Student: The target is Doc toxin (death on curing protein) from Cyclobacteriaceae.

Target sequence: MEVRFSEWAKICLKEIYDHYSEEASPEKATEIVNKIIDRAETLDNYPDRGRVEDDLISLGKGHRYLQEYHYKIIYKVDSEIVIVTDIFSNYQKPTKKPKRNK

Starting nanobody: QVQLVESGGGVVQPGRSLRLSCAASGFTDYYYEPGWYRQAPGKQRELVASINSRDGSTNYADSVKGRFTISRDNSKNTMYLQMNSLKPEDTAVYYCATIYKIPVIGITHEHWGQGTQVTVSS

The two are predicted to dock like this:
């Protein structure tokens, strides 16, 4: 099963990259973002392994998540494709999730 | 910050050997591809040998296969190039380098050493 990142998810990864590149180094930022991507890419064989994302039940699209560092990797399965819709920090308010994962 | 320092270059006769060293700092072991490159006068810089850090596989330019061996010692953060059976056409400045990539978001970083001269002359 193919794993794709939405444009919003790519923006989130870029923001994470920029944050750690400034706070530590480009090399550390690369490590962190690649671990998040590698974690998400495990869904190619195991799309149901994530927990149901309760904050997105109202969207009705079956969002689930994996955890890496303090980030939720939020995804859904659409037409035999896993779509990562968001990389959500555990430090952000849950009320922002529906807008980010439409 | 990644810093790379090459050593071990010099002037040698054809058929002799040299071992290049690249001392490195700031590597992450998982998401980089360290390697040796060379540039002869008037030519483009070319890959000589590299290591894929994820699986440890090596890649060599055809012109050096069977003669050169890339290796690394993680306990010393040092990469090596063993160059055997040197030929005049191996004369070049040799650079160690590492490349970090995140294709999903289009990020590529390259870090290069200052280079070390290898001259093979009769």
């Amino acid at each position: 099963m193919e794993v794709r990142f939405s444009e919003w998810a790519k923006i989130c990864l870029k923001e994470i990259y920029d944050h750690y590149s400034e706070e530590a180094s480009p090399e550390k930022a690369t490590e962190i973002v690649n671990k998040i991507i590698d974690r998400a890419e495990t869904l190619d064989n195991y799309p149901d392994r994530g927990r149901v994302e309760d904050d997105l039940i109202s969207l009705g699209k079956g969002h689930r998540y994996l955890q890496e560092y303090h980030y939720k990797i939020i995804y859904k399965v659409d037409s035999e494709i896993v779509i990562v819709t968001d990389i959500f920090s555990n430090y952000q308010k849950p009320t922002k999730k529906p807008k980010r994962n439409k | 910050q990644v810093q790379l320092v090459e050593s071990g270059g010099g002037v040698v006769q054809p058929g002799r050997s040299l071992r290049l060293s690249c001392a490195a700092s700031g590597f992450t072991d998982y998401y980089y591809e360290p390697g040796w490159y060379r540039q002869a006068p008037g030519k483009q810089r070319e890959l000589v040998a590299s290591i894929n850090s994820r699986d440890g596989s090596t890649n060599y330019a055809d012109s050096v296969k069977g003669r050169f061996t890339i290796s690394r010692d993680n306990s010393k953060n040092t990469m090596y190039l063993q160059m055997n059976s040197l030929k005049p056409e191996d004369t070049a400045v040799y650079y160690c380098a590492t490349i970090y990539k995140i294709p999903v978001i289009g990020i590529t970083h390259e870090h290069w050493g200052q280079g070390t001269q290898v001259t093979v002359s009769s």

Tutor: Every structure and every rise, fall or tie in binding discussed here is computed, not measured.

Student: The first mutant has G to N at position 26 and I to D at position 107. G26 grazes target E27, and I107 rests against target K14 and Y17. Does this reduce binding?

Tutor: Yes, predicted binding falls sharply, and no reliable pose emerges. Aspartate probably suits that nonpolar contact poorly, though either mutation could be responsible. We keep the parent sequence.

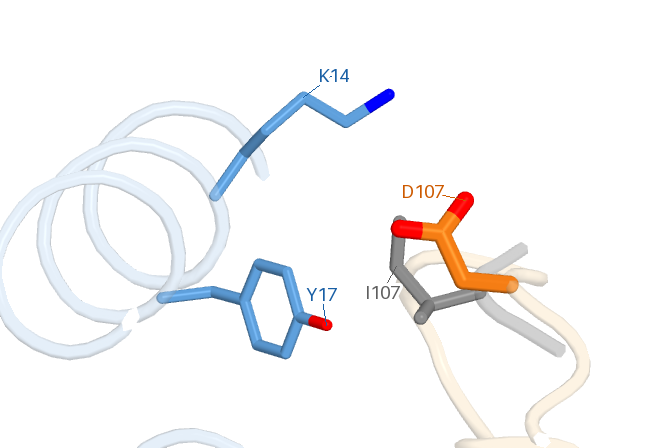
I to D at binder position 107 beside target K14 and Y17, with the old side chain gray, the new one orange and the target blue. In every panel, a dashed line is a polar contact in that particular model; a bond that most other predictions lack is treated as absent in the text.

Student: I only have budget for improvements. Take Y to L at position 30, Y to N at 31, Y to Q at 100 and V to G at 104. Y30 has no stable contact; Y31 meets target E31, N34, K35 and D38; Y100 meets target E27 and T30; V104 meets target F5, K10 and I37. Does it qualify?

Tutor: It doesn't; predicted binding drops steeply. The pose is uncertain, perhaps because so much packing surface goes at once.

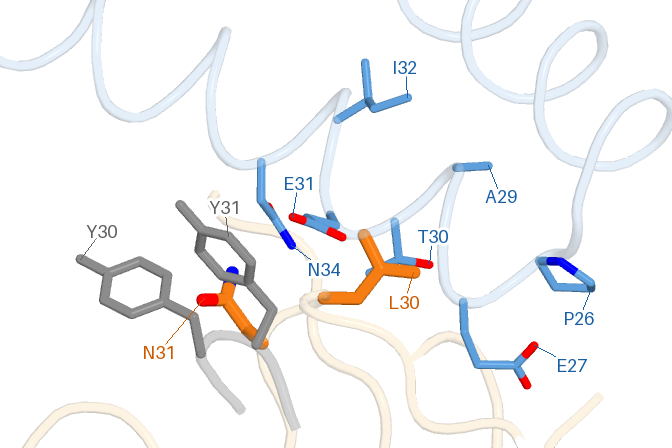
Y to N at position 31 and Y to L at 30, overlaid on the parent's pose near target T30, E31 and N34.

Student: Classify Y to V at position 31 with Y to W at 100, replacing the tyrosines that reach target D38 and T30.

Tutor: Decreased, by prediction, with no dependable pose. Losing the hydrogen bond to target D38 may contribute.

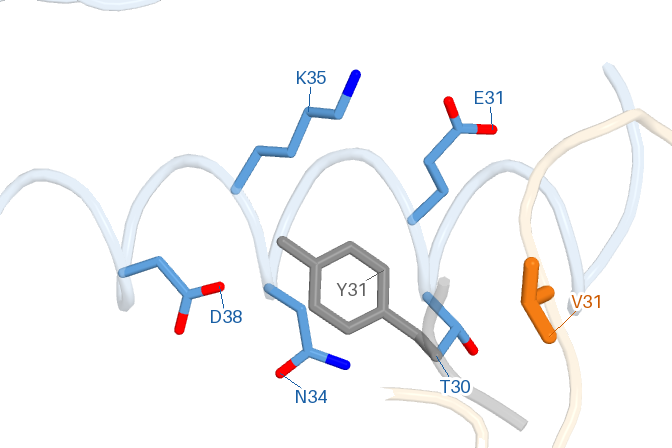
Y to V at position 31, overlaid on the parent's pose near target E31, N34 and D38.

Student: What would you expect from I to V at position 107, against target K14 and Y17?

Tutor: Expect roughly unchanged binding. Valine keeps both contacts, so a smaller hydrophobic group seems sufficient. Ties aren't carried forward.

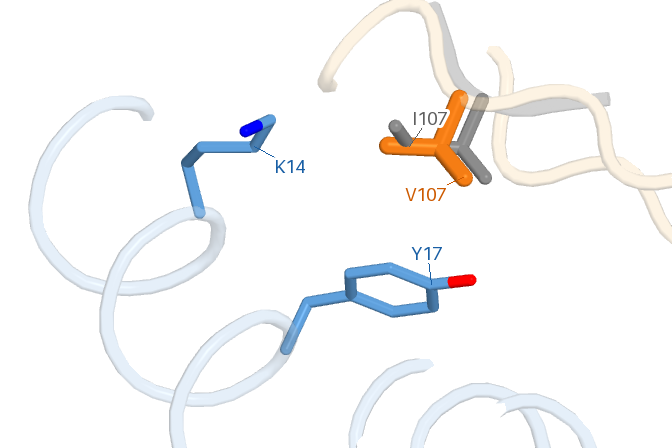
I to V at position 107, with target K14 and Y17.

Student: Consider I to Q at position 105, which lies on target K10, L13 and K14. Does it raise, lower or preserve binding?

Tutor: It greatly lowers predicted binding, leaving no trustworthy pose. The target's leucine and lysine stems likely form a greasy patch that suits an amide poorly.

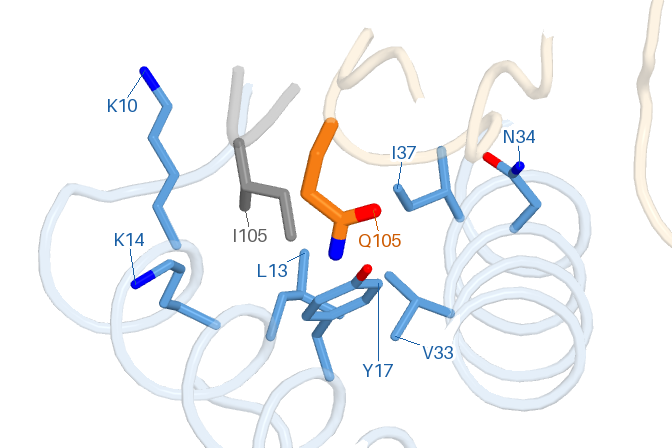
I to Q at position 105, overlaid on the parent's pose near target K10, L13 and K14.

Student: Next come Y to K at position 31, R to W at 54, I to N at 102 and H to N at 111. Y31 and R54 engage target D38, I102 touches target Y17, T30, V33 and N34, and H111 hydrogen-bonds to target E27. Does this reduce binding?

Tutor: Yes, modelled binding falls, and the pose is unresolved. Removing a salt bridge and making a packing residue polar are both plausible causes.

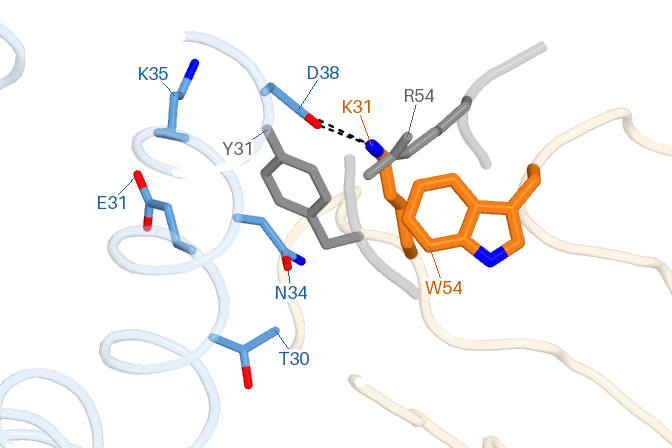
Y to K at position 31 and R to W at 54, with target N34, K35 and D38.

Student: Does V to Y at position 104, on target F5, K10 and I37, qualify for my budget?

Tutor: It doesn't; predicted binding is flat. Tyrosine adds target L13 and binder P103 reaches target I37, while binder V2 leaves target E27. There seems to be room for bulk, but no reward.

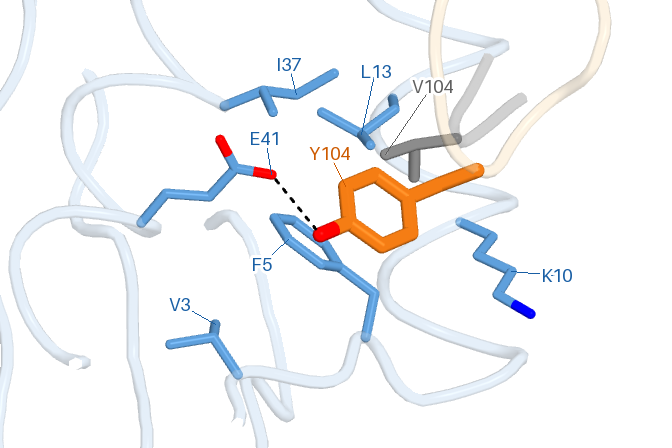
V to Y at position 104, with target F5, K10, L13 and I37.

Student: Classify Y to I at position 31 with Y to G at 100. Those rings lie along the target from E27 to D38.

Tutor: Unchanged, as computed. Both positions lose nearly all contact, but binder Y30 hydrogen-bonds to target E31 and binder Y32 settles on target E27 and T30. These neighboring tyrosines may compensate.

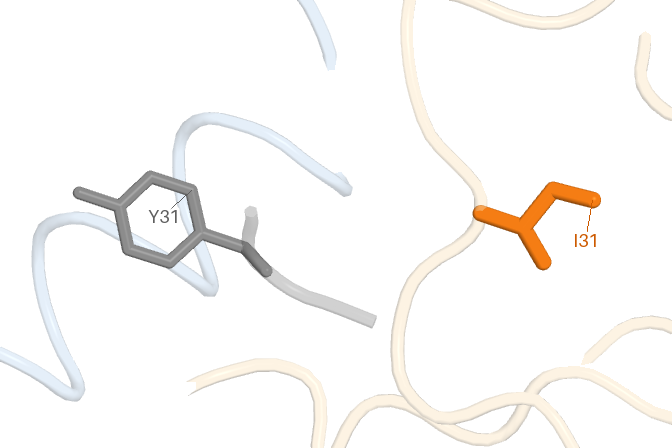
Y to I at position 31, with the old binder laid onto the new pose.

Student: What about G to E at position 26, which skims target E27, with Y to R at 31, which spans target E31, N34, K35 and D38?

Tutor: Expect weaker binding. Binder E26 finds no lasting partner. Arginine keeps target N34 and forms a salt bridge with D38, which may not repay the packing lost here and at binder I102 and I105.

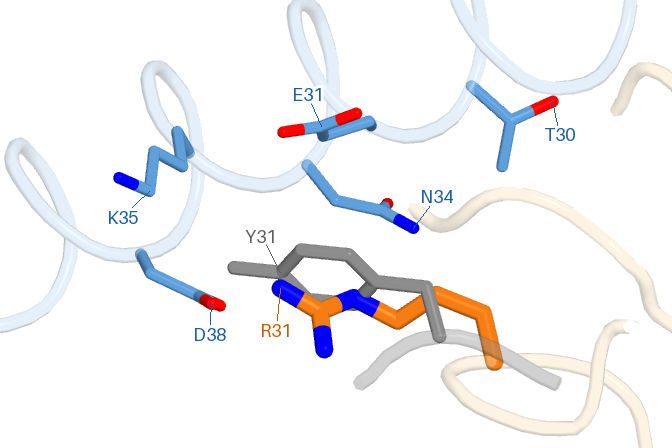
Y to R at position 31, with target E31, N34, K35 and D38.

Student: Consider Y to I at position 31, N to R at 52, Y to R at 100 and I to V at 102. N52 has no stable contact; the others line the target helix around T30 and N34. Which way does binding go?

Tutor: Far down, in the prediction. Without a credible pose, contacts can't say which mutation matters.

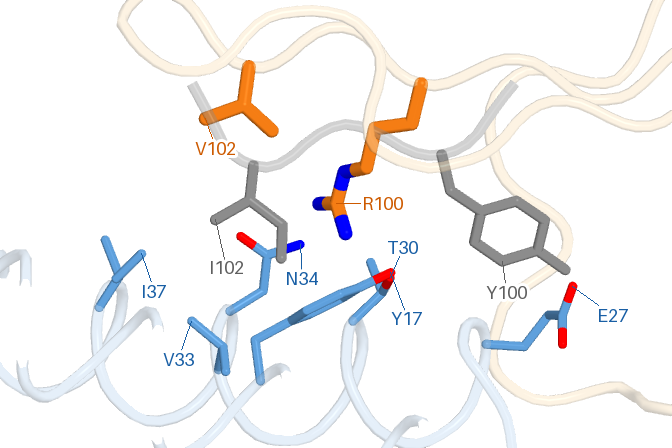
Y to R at position 100 and I to V at 102, overlaid on the parent's pose near target E27, T30 and N34.

Student: Does I to V at position 102 alone, on target Y17, T30, V33 and N34, reduce binding?

Tutor: No, predicted binding increases, and this becomes the parent sequence. Valine keeps those contacts, and binder D29 now touches target E31. The shorter side chain may seat more comfortably.

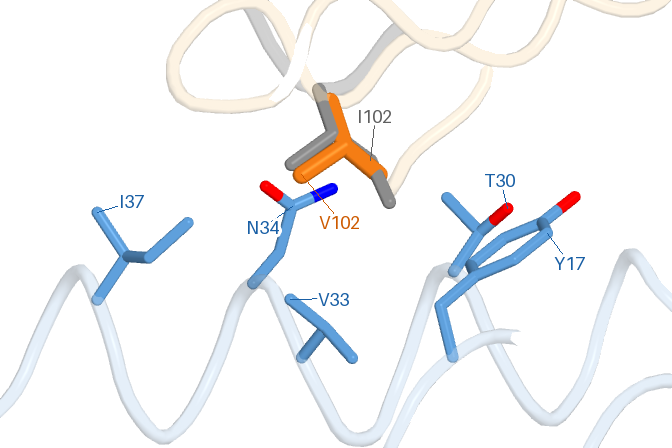
I to V at position 102, with target Y17, T30, V33 and N34.

Student: Take Y to I at position 31, N to R at 52, Y to G at 100 and V to I at 102. All but N52 contact the target helix around T30 and N34. Is it worth my budget?

Tutor: No; computed binding goes down. Binder I31 and R52 hold nothing steadily, G100 only brushes target T30, and I102 misses target N34. Undoing the valine probably contributes.

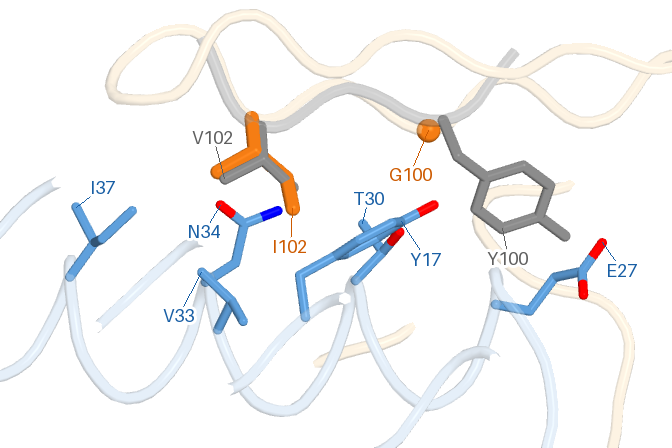
V to I at position 102 and Y to G at 100, with target Y17, T30 and V33.

Student: Classify T to E at position 28, Y to R at 31, Y to W at 100 and K to R at 101. T28 and Y100 touch target E27, Y31 reaches target D38, and K101's backbone hydrogen-bonds to target N34.

Tutor: A large predicted decrease. W100 keeps its contacts, but E28 disengages and R101 only grazes target N34. Binder R31 pairs with target D38 while binder R54 loses that bridge, suggesting the arginines compete.

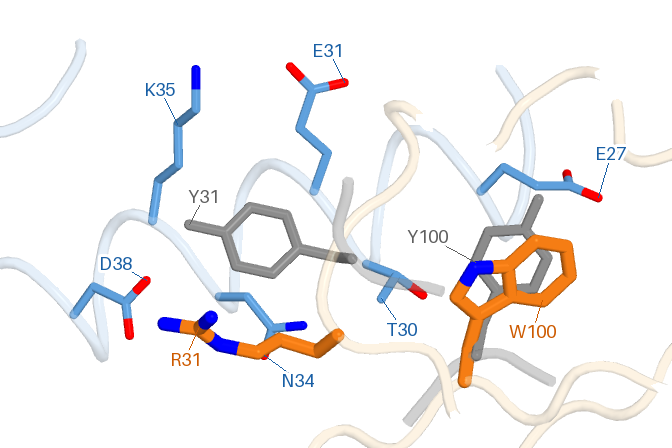
Y to R at position 31 and Y to W at 100, with target E27, N34 and D38.

Student: What would you expect from just Y to R at position 31, on target E31, N34, K35 and D38?

Tutor: Expect much weaker binding, with no settled pose. Despite the acids nearby, a flexible cation seems a poor substitute for the ring.

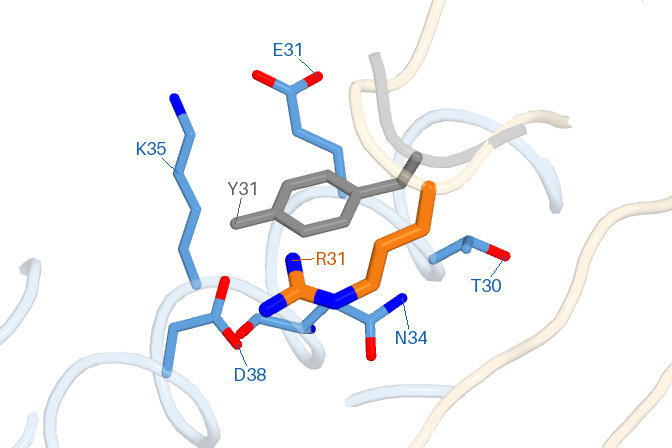
Y to R at position 31, overlaid on the parent's pose near target E31, K35 and D38.

Student: Consider P to V at position 34, N to S at 52, Y to F at 100 and V to Q at 104. The first two lack stable contacts; Y100 touches target E27 and T30, and V104 target F5 and I37. Is binding raised, lowered or preserved?

Tutor: Raised, by prediction, giving a new parent sequence. F100 keeps both contacts, suggesting the hydroxyl is dispensable, and Q104 keeps target I37. Binder F27 and H109 gain contacts with target E27. No single mutation can take the credit.

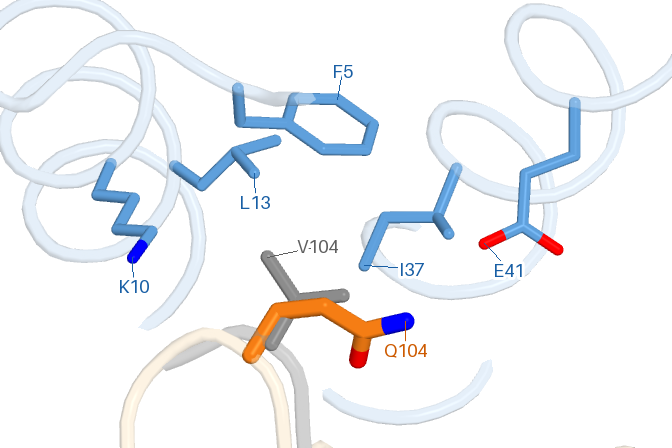
V to Q at position 104, with target F5, K10 and I37.

Student: Now T to R at position 28, Y to F at 30, Y to Q at 31 and F to K at 100. The first three all contact target E31, and F100 covers target E27 and T30. Does this reduce binding?

Tutor: Yes, severely in the model, and no clear pose remains. Losing two rings along the target helix may be why.

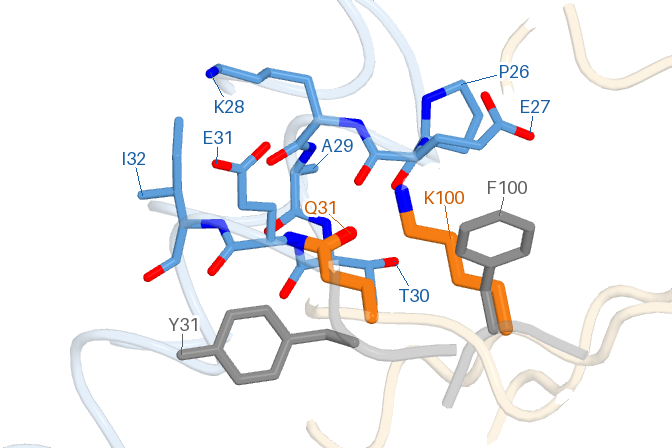
Y to Q at position 31 and F to K at 100, overlaid on the parent's pose near target E27, T30 and E31.

Student: Does I to M at position 105 with H to Y at 109 qualify? I105 lies on target K10, L13, K14 and Y17; H109 touches target P26 and hydrogen-bonds to target E27.

Tutor: It doesn't; predicted binding plunges, without a reliable pose. Shape may matter at either site.

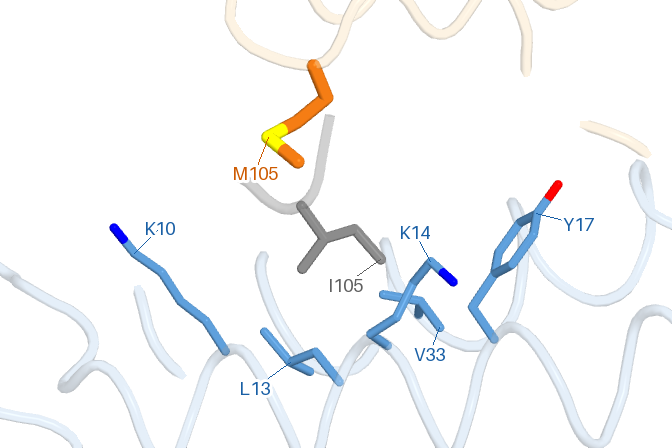
I to M at position 105, overlaid on the parent's pose near target L13, K14 and Y17.

Student: Classify D to S at position 29 with D to G at 55. Neither aspartate now contacts the target steadily.

Tutor: Increased, as predicted, so both are kept. S29 meets target E31, while G55 stays uninvolved. Binder V102 regains target V33, and Y31 loses packing on target D38 but keeps its hydrogen bond. Shedding negative charge may ease repulsion from this acidic helix.

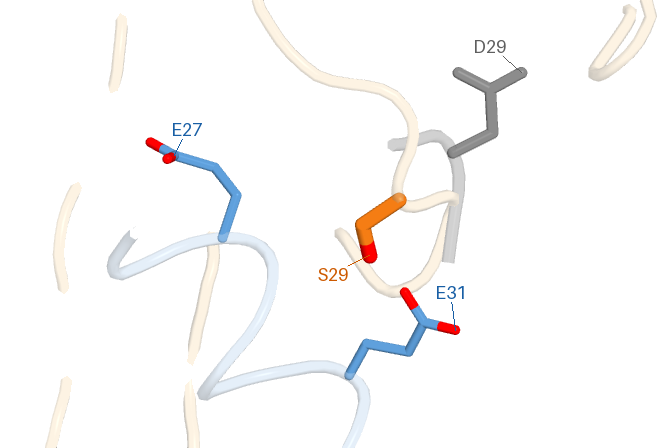
D to S at position 29, with target E27 and E31.

Student: Which design is best overall?

Tutor: That last mutant, predicted to bind far better than the start. It carries D to S at position 29, P to V at 34, N to S at 52, D to G at 55, Y to F at 100, I to V at 102 and V to Q at 104.

Final sequence: QVQLVESGGGVVQPGRSLRLSCAASGFTSYYYEVGWYRQAPGKQRELVASISSRGGSTNYADSVKGRFTISRDNSKNTMYLQMNSLKPEDTAVYYCATIFKVPQIGITHEHWGQGTQVTVSS

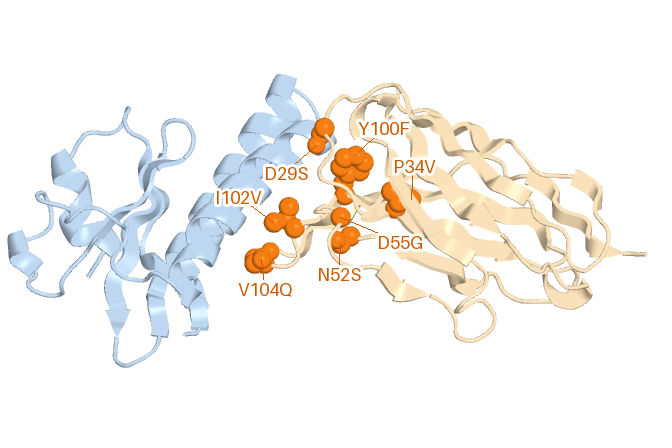
The final complex, with the target pale blue, the binder pale orange and side chains that differ from the start as orange spheres.

Student: So what does this target want from a binder?

Tutor: The predictions favor branched hydrophobic CDR3 residues against its helices: valine at 102 on target T30 and V33, isoleucine at 105 around target L13, and isoleucine or valine at 107 on target K14 and Y17. Position 104 is more tolerant.

Along the acidic face, they favor tyrosine at 31 and phenylalanine or tyrosine at 100, though neighboring rings may sometimes stand in. The best design also keeps binder R54 paired with target D38, and binder H109 and H111 hydrogen-bonded to target E27.

They argue against glutamine at 105 and arginine at 31 and, less certainly because those mutations came in combination, against aspartate at 107 or at 29 and 55.